# Mutating a minibinder against a BD-FAE-like protein

A surface that mixes polar and greasy groups poses a chemical problem: covering hydrocarbon is favorable, but a polar group stripped of water needs a new hydrogen-bond partner. The site on this target, a BD-FAE-like domain-containing protein from Sphingobacteriia, was such a surface, with leucine, valine and isoleucine scattered among glycines, serines and amides. Every structure and effect described here was computed, and none rests on a binding measurement.

Target sequence: MNKLKSVLSGLLFIFIISAGCKKAPDQPEEAAQSSQDLLNVSYGSHVRNSLDIYLPERRDATTAVILLVHGGSWLGGDKSAFTDLAKYWRDKGYAAVTMNYRLTNTPENNIHPAQVNDIAKAIGFIGSKAAEWKISSDKFALQGVSAGGHLVLLYTYKYDTSNKVKTVISMAGPTDFTPTSGLNPNQAQLVQLLIGTSYLTNPSAYAEASPISHVTANSKPTLLFHGKLDVIVPYQQSVDLKNRLTQFSTIHKLVSYEDTGHEVINANYMASFLAECDNWFKLNLK

Starting binder, a 65-residue minibinder: MKKLTFEEFKRLVKEYGGIDEDDPELEEFAKIIYDVFKDRYNSADTEEEQEEVLLNMMYIVLYDS

Computed backbone of the complex, before any changes:
């Protein structure tokens, strides 16, 4: 009874920082020097195949892309959850993208791998626009939270066949869907909705959908954030992936928060979280 | 033990999250989560188990939406 009334508040994000556009001299490239926000751009045929892109000022073909993937248990969520973080990355000189993806438990039954295929579709579409937008076509970082953290890890380790992703950040993303992973029955039901069958019927499908199963010596640099009090995605999920990455000598870091849950960060951690991500991208995305 | 209706679940999510105003996107996600988990809630063997299911449902709506 009392525990039901003690749930902590939602995600904390730093206030939007406004960046002014600087005028360049009157030269042919000046049209691409101003920042530009393009909202609700279609990247495929599904209504959920929609992205927002925040193009930085003073950009060119070396401008890296950060693709932000929302949570929502693969059942919900929207790209608007990442608007503030995307604007922060744009102001740091990155082309920042927020995307929607097809959801499970709909009449269309968009089970795995629909979501990672949508990530592939978004990356391909952005690549086709790279010359027009004056950004890189092949220098991507993926950053995701919860279900989106799962998707970006899985895409980076298994589905990035074009080798365009250089690094990945997961915030409270699940990594292991097998029965020994510590997911509770409610989380197991969500995973079954994603996969479309039970573990007993198809255990290899669960391993295939688990990012931890796809770690190799070629896996990209991986930054993990997790609150130790997370009762939705157990902290051990990130510890297990960290240990696997260590076994393969993959560049990685796990940043742990002693006193947060699934919200991952609170106001006390926001500045250090942003600094950690910024330093990570400087090292691994450029 | 009591069955959980969507209207009661919606009220509990708003109360627990400290949400006073209508939020159509939150309500839409709450309906999805309710429909996924209502049978597990209603068929739980103990009141403690029901509370655990409900807490998890509300956490998902509030923190994973």
């Amino acid at each position: 009874m009392n525990k039901l009334k003690s749930v902590l508040s939602g995600l904390l994000f730093i206030f939007i920082i406004s960046a002014g556009c600087k005028k360049a001299p009157d030269q042919p490239e000046e049209a691409a020097q101003s920042s530009q926000d393009l909202l609700n751009v279609s990247y495929g045929s599904h209504v959920r195949n929609s992205l927002d892109i925040y193009l930085p000022e003073r950009r060119d073909a070396t401008t890296a892309v950060i693709l932000l993937v929302h949570g929502g248990s693969w059942l919900g969520g929207d790209k608007s959850a990442f608007t503030d973080l995307a604007k922060y990355w744009r102001d740091k000189g990155y082309a920042a993208v927020t995307m929607n993806y097809r959801l499970t438990n709909t009449p269309e039954n968009n089970i795995h791998p629909a979501q990672v295929n949508d990530i592939a579709k978004a990356i391909g579409f952005i690549g086709s626009k790279a010359a027009e937008w004056k950004i890189s076509s092949d220098k991507f970082a993926l950053q995701g939270v919860s279900a989106g953290g799962h998707l970006v890890l899985l895409y980076t380790y298994k589905y990035d066949t074009s080798n365009k992703v250089k690094t990945v950040i997961s915030m409270a993303g699940p990594t292991d869907f097998t029965p020994t992973s510590g997911l509770n029955p409610n989380q197991a039901q969500l995973v079954q909705l994603l996969i479309g069958t039970s573990y007993l019927t198809n255990p290899s499908a669960y391993a295939e959908a688990s990012p931890i199963s796809h770690v190799t010596a070629n896996s990209k640099p991986t930054l993990l954030f997790h609150g130790k009090l997370d009762v939705i995605v157990p902290y051990q999920q990130s510890v297990d992936l960290k240990n696997r990455l260590t076994q393969f000598s993959t560049i990685h870091k796990l940043v742990s928060y002693e006193d947060t849950g699934h919200e991952v960060i609170n106001a006390n951690y926001m500045a250090s979280f942003l600094a950690e991500c910024d330093n990570w991208f400087k090292l691994n995305l450029k | 033990m009591k069955k959980l209706t969507f209207e009661e679940f919606k009220r509990l999510v708003k109360e627990y999250g400290g949400i006073d105003e209508d939020d159509p996107e939150l309500e839409e996600f709450a309906k999805i989560i309710y429909d996924v988990f209502k049978d597990r809630y209603n068929s739980a063997d103990t009141e403690e188990e029901q509370e655990e299911v409900l807490l998890n449902m509300m956490y998902i709506v509030l923190y994973d939406s």

Each trial mutated the working design, meaning the best binder up to that point, and was compared with it.

## Trial 1: V36→N, Y63→E, D64→W

Together, V36→N, Y63→E and D64→W were predicted to bind far more weakly and were discarded. The variant could not be placed reliably on the target. Previously, V36 in helix 2 had touched target Q189 and L193, Y63 in helix 3 had rested on target V7 and L8, and D64 in the terminal loop had hydrogen-bonded to target G72, S73 and S146. Tryptophan cannot reproduce a carboxylate's bonding, but any of the mutations could have been responsible.

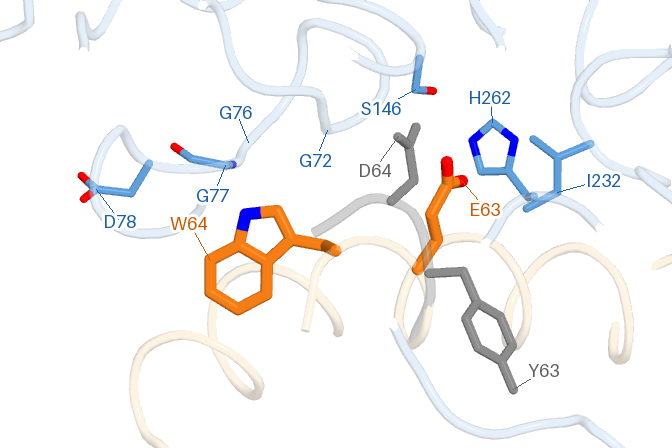
D64→W and Y63→E laid onto the earlier pose, with old side chains gray, new ones orange and target residues, including G72, S146 and H262, blue. Each close-up shows one of several predicted models, with close polar atoms joined by dashes; only those that persist from model to model count as bonds in the text.

## Trial 2: I32→Y, E51→M, I60→V

The calculation strongly disfavored I32→Y, E51→M and I60→V, which were dropped. No dependable binding arrangement emerged. I32 in helix 2 had lain against target L75, whereas E51 and I60 in helix 3 had only grazed the target. Tyrosine may have been too bulky beside L75, although it was not tested alone.

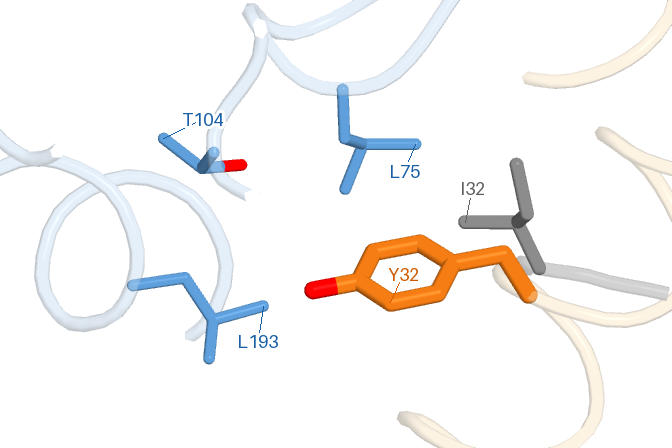
I32→Y with target L75, T104 and L193.

## Trial 3: R40→E, N56→A, Y63→R

R40→E, N56→A and Y63→R were predicted to impair binding and were not kept. The variant's position was uncertain. R40 in helix 2 had hydrogen-bonded to target N186 and Q189, and N56 in helix 3 to N186. Charge reversal and truncation plausibly disrupted this amide network, while a charge also replaced the ring that had met target V7 and L8.

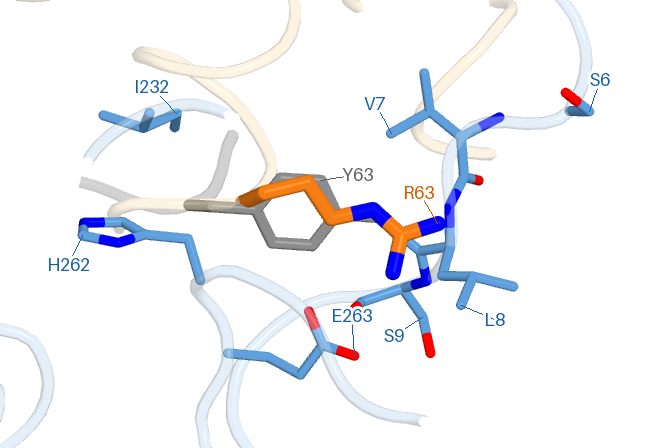
Y63→R laid onto the earlier pose, with target V7, L8, H262 and E263.

## Trial 4: F37→L, S43→N, S65→H

With F37→L, S43→N and S65→H, the modelled interaction got stronger, and this became the working design. In helix 2, L37 kept phenylalanine's contacts with target N186 and Q189 but not L190. Binder position 43 still made no lasting contact, and position 65 still only brushed target G77.

Elsewhere, R40 settled against target N186, the V53 backbone bonded to that residue, and N56 bonded to the target V231 backbone, although D64 lost a bond to target G72. The smaller leucine may have let the helices seat better, but the credit belonged to the set.

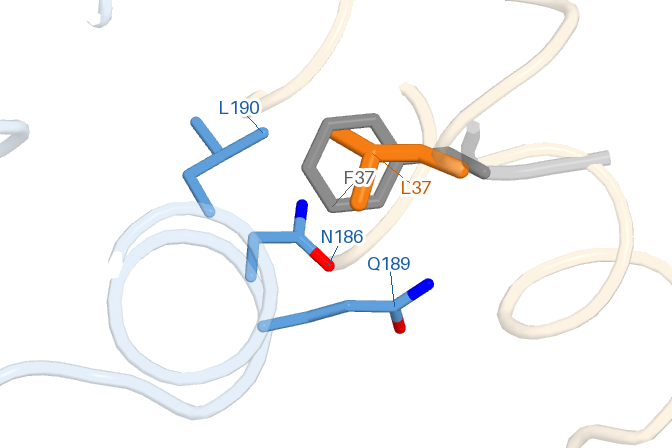
F37→L with target N186, Q189 and L190.

## Trial 5: F29→M

F29→M was predicted to bind worse, so phenylalanine stayed. Its ring, in helix 2, had covered target G72 and G76, while methionine reached only G72. Hydrogen bonds from binder N56 to target V231 and from binder Y59 to target H262 and E263 also disappeared. Glycines leave backbone exposed, and a flat ring probably covered it better than a flexible chain.

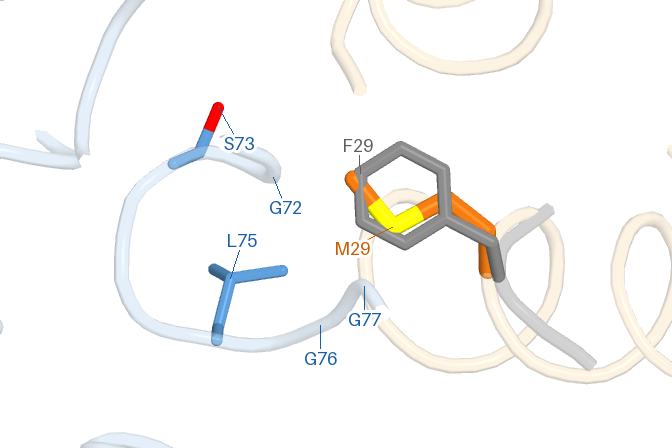
F29→M with target G72, L75 and G76.

## Trial 6: I32→L

I32→L was favored by the calculation and joined the working design. Both isomers lay against target L75, so the contacts alone did not explain the gain. Leucine branches farther from the backbone and generally suits helices better, and either property may have helped.

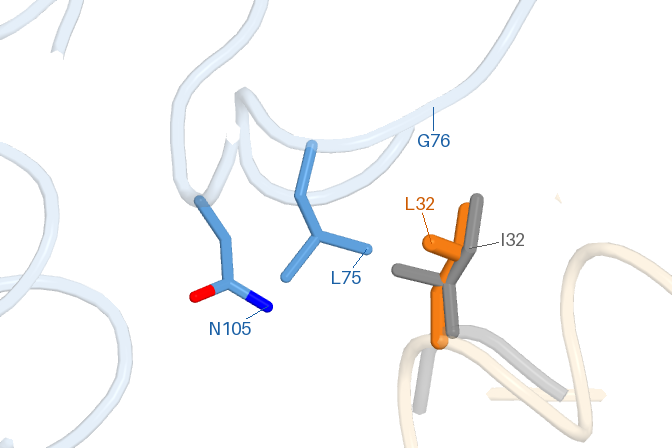
I32→L with target L75, G76 and N105.

## Trial 7: V36→I, Y59→M, I60→L

V36→I, Y59→M and I60→L were predicted to impair binding severely and were set aside. I36 added contacts with target L75 and Q189, and L60 reached target L190 as well as I232. In helix 3, M59 still touched target V231 and I232 but lacked tyrosine's hydrogen bond to the H262 backbone. The binder shifted, and its I33 left target L75. The added contacts may therefore have reflected crowding.

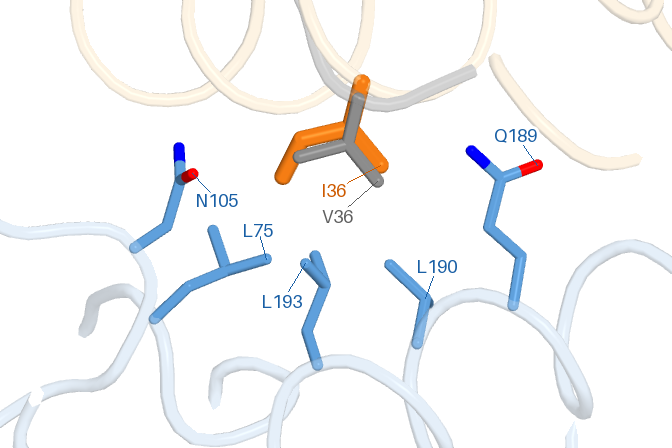
V36→I with target L75, Q189, L190 and L193.

## Trial 8: L32→Y, Y59→H, I60→F

The modelled interaction got much weaker with L32→Y, Y59→H and I60→F, and none was retained. Y32 still met target L75. The shorter H59 kept target I232 but lost V231 and the bond to H262, while F60 extended to target Q187 and L190. The binder's V53 backbone also lost its bond to target N186, suggesting that the new rings disturbed the seating of helix 3.

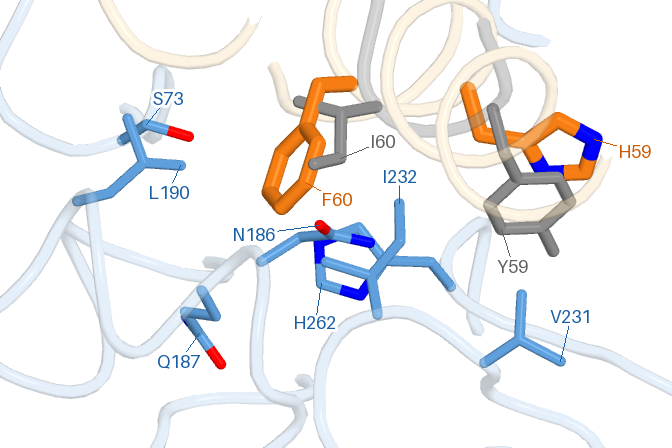
I60→F and Y59→H with target Q187, L190, V231, I232 and H262.

## Trial 9: L37→Q, Y59→W, H65→T

L37→Q, Y59→W and H65→T left predicted binding about the same, so the working design stood. Q37 formed hydrogen bonds with target N186 and Q189, amide pairing with amide. W59 covered target V231 and I232 without bonding to H262, and T65 grazed target G71 and V145. Binder Y63 gained contact with target H262, but N56 lost its bond to target N186 and D64 its backbone bond to target G72. Gains and losses may have cancelled.

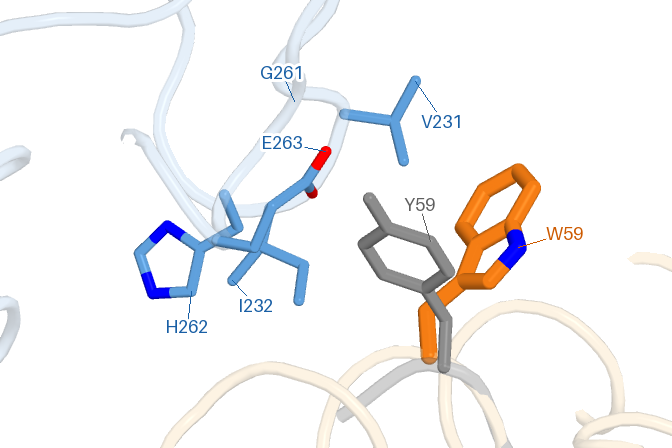
Y59→W with target V231, I232 and H262.

## Trial 10: I33→Y

On its own, I33→Y was predicted to bind far more weakly and was rejected. Isoleucine in helix 2 had touched target L75; tyrosine also reached target L190 and hydrogen-bonded to S73. Binder V36 and L37 gained contacts too, but the backbone bond between D64 and target G72 was lost. The large ring probably intruded where the terminal loop docked, at a cost that the new contacts could not repay.

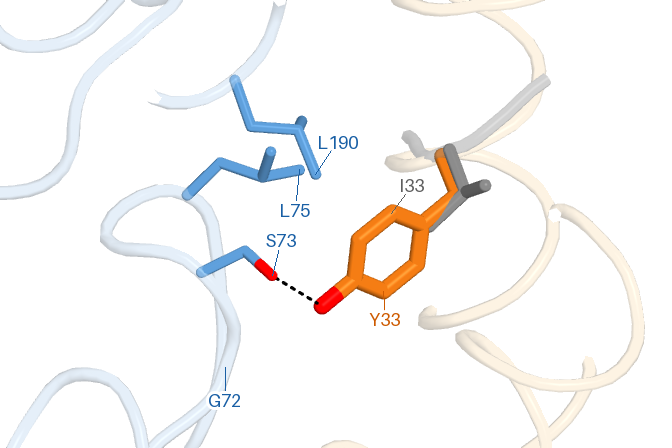
I33→Y with target G72, S73, L75 and L190.

## Trial 11: F29→Y, L37→F, Y59→D

F29→Y, L37→F and Y59→D were strongly disfavored by the calculation and went no further. Y29 added contact with target L75 and a hydrogen bond to S73, and F37 reached target L190. D59, however, lost target V231 and the bond to H262, leaving a carboxylate against the hydrocarbon of I232. That mismatch was a plausible cause, although binder I33 also lost target L75.

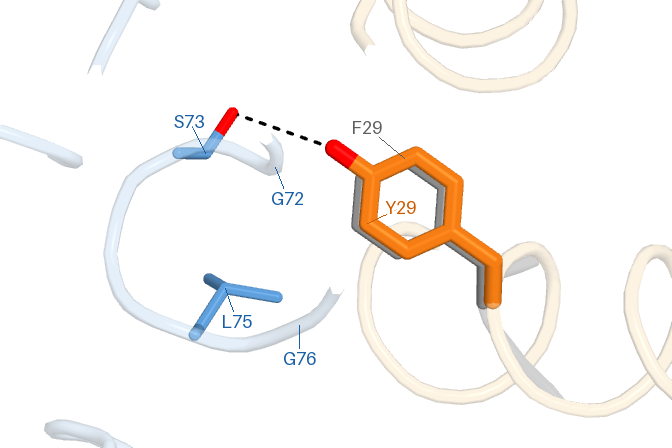
F29→Y with target G72, S73, L75 and G76.

## Trial 12: F29→H, L37→Y, D64→Y

The variant carrying F29→H, L37→Y and D64→Y was predicted to bind much worse and was abandoned. Its placement was too uncertain to assign contacts. It removed both the phenyl ring over the target's glycines and the carboxylate bonded to target S73, S146 and H262, and put a bulky ring where leucine had met target N186 and Q189. These effects could not be separated.

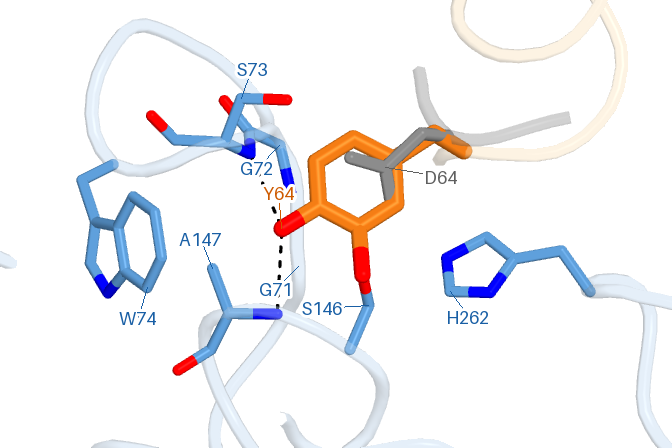
D64→Y with target G72, S73, S146 and H262.

## Trial 13: L32→R, L37→K, Y59→F

A much weaker modelled interaction followed L32→R, L37→K and Y59→F, so the working design was unchanged. R32 bonded to the target L75 backbone, and K37 to the target N186 backbone and Q189. F59 kept target V231 and I232 but had no hydroxyl for H262. Binder V53 and N56 lost their bonds to target N186, and binder E25 came near the like-charged target D78. The new bonds may not have repaid the partial burial of positive charges.

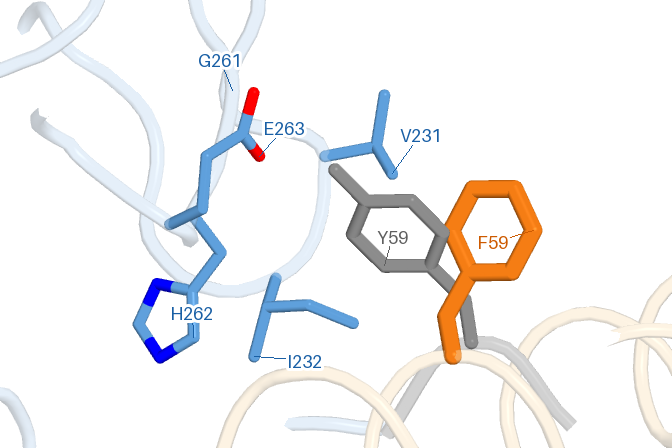
Y59→F with target V231, I232 and H262.

## Trial 14: D64→K

D64→K was predicted to impair binding, and aspartate was retained. D64 had bonded to target S73, S146 and H262 and, backbone to backbone, to G72. Lysine merely skimmed G72, and the binder shifted, bringing Y63 against target H262 and H65 against target V145. A short hydrogen-bond acceptor apparently suited this cluster better than a long, positive donor.

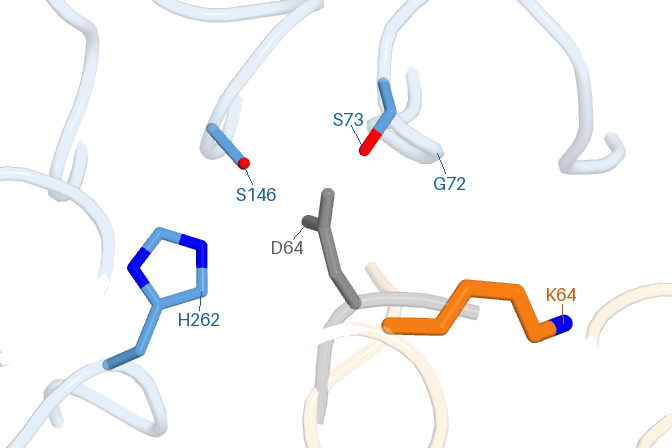
D64→K with target G72, S73, S146 and H262.

## Trial 15: K10→L, E25→P, V53→A

K10→L, E25→P and V53→A were predicted to bind more tightly and were carried forward. Positions 10 in helix 1 and 25 in helix 2 made no persistent target contact before or after, and A53 preserved valine's backbone bond to target N186. Binder L37 gained target L190 and E52 bonded to target N184, while V36 lost contact with L190 and R40 with Q189. The benefit may have come indirectly, through helix positioning, and could not be assigned to one mutation.

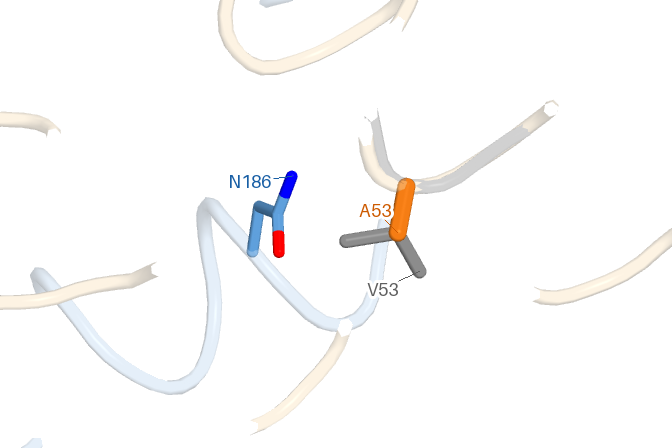
V53→A with target N186.

## Trial 16: V36→H

The calculation strongly disfavored V36→H, and valine remained. V36 had rested on target L193, with its backbone bonded to Q189; the histidine variant found no reliable placement. Asparagine and isoleucine here had also been part of disfavored variants, suggesting a hydrophobic space with little spare room.

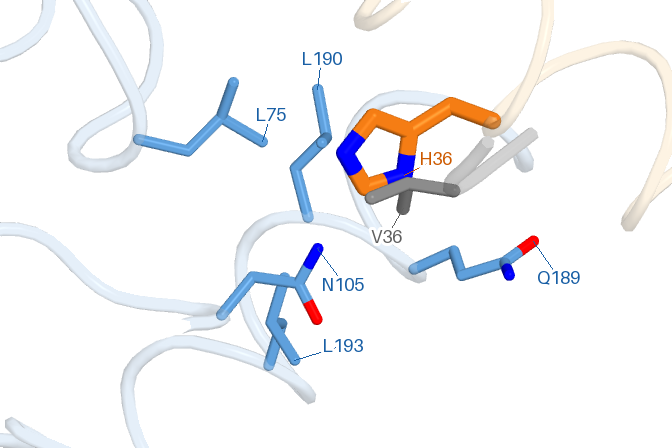
V36→H laid onto the earlier pose, with target L75, Q189, L190 and L193.

## The accumulated mutations

The best design came from trial 15 and carried K10→L, E25→P, I32→L, F37→L, S43→N, V53→A and S65→H. It was predicted to bind far better than the starting binder, and its interface was modelled with confidence.

Final sequence: MKKLTFEEFLRLVKEYGGIDEDDPPLEEFAKLIYDVLKDRYNNADTEEEQEEALLNMMYIVLYDH

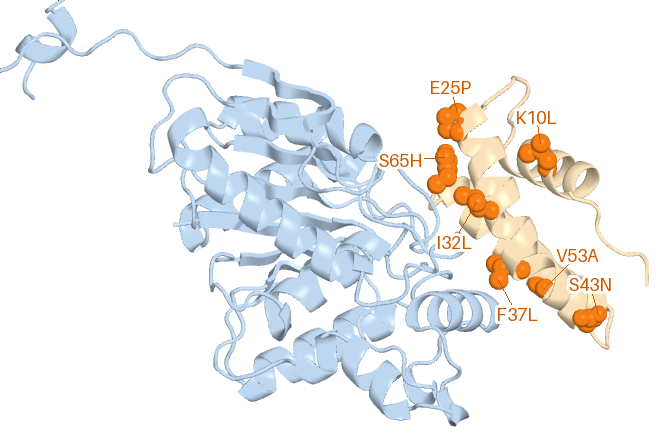
The final complex, with the target pale blue, the binder pale orange and side chains that differ from the start as orange spheres.

## What the predictions favored

On helix 2, the predictions favored closely fitted hydrophobic side chains: F29 over target G72, L75 and G76, L32 against L75, V36 against L193, and L37 beside N186, Q189 and L190. Position 37 also accepted glutamine within a neutral combination.

Polar groups carried much of the remaining interface. Binder R40, N56 and the A53 backbone converged on target N186, E52 bonded to N184, and the carboxylate of D64 engaged S73, S146 and H262. Binder Y59 and I60 covered target I232, with Y59 also meeting V231 and H262. A large aromatic seemed to suit position 59, although no mutation there was tested alone.

Single mutations argued against methionine at 29, tyrosine at 33, histidine at 36 and lysine at 64. Combinations suggested avoiding bulk or charge at 32 and a different size at 60. Extra contacts often accompanied weaker predicted binding, so the calculations favored side chains that fitted while preserving the hydrogen bonds around target N186 and S73.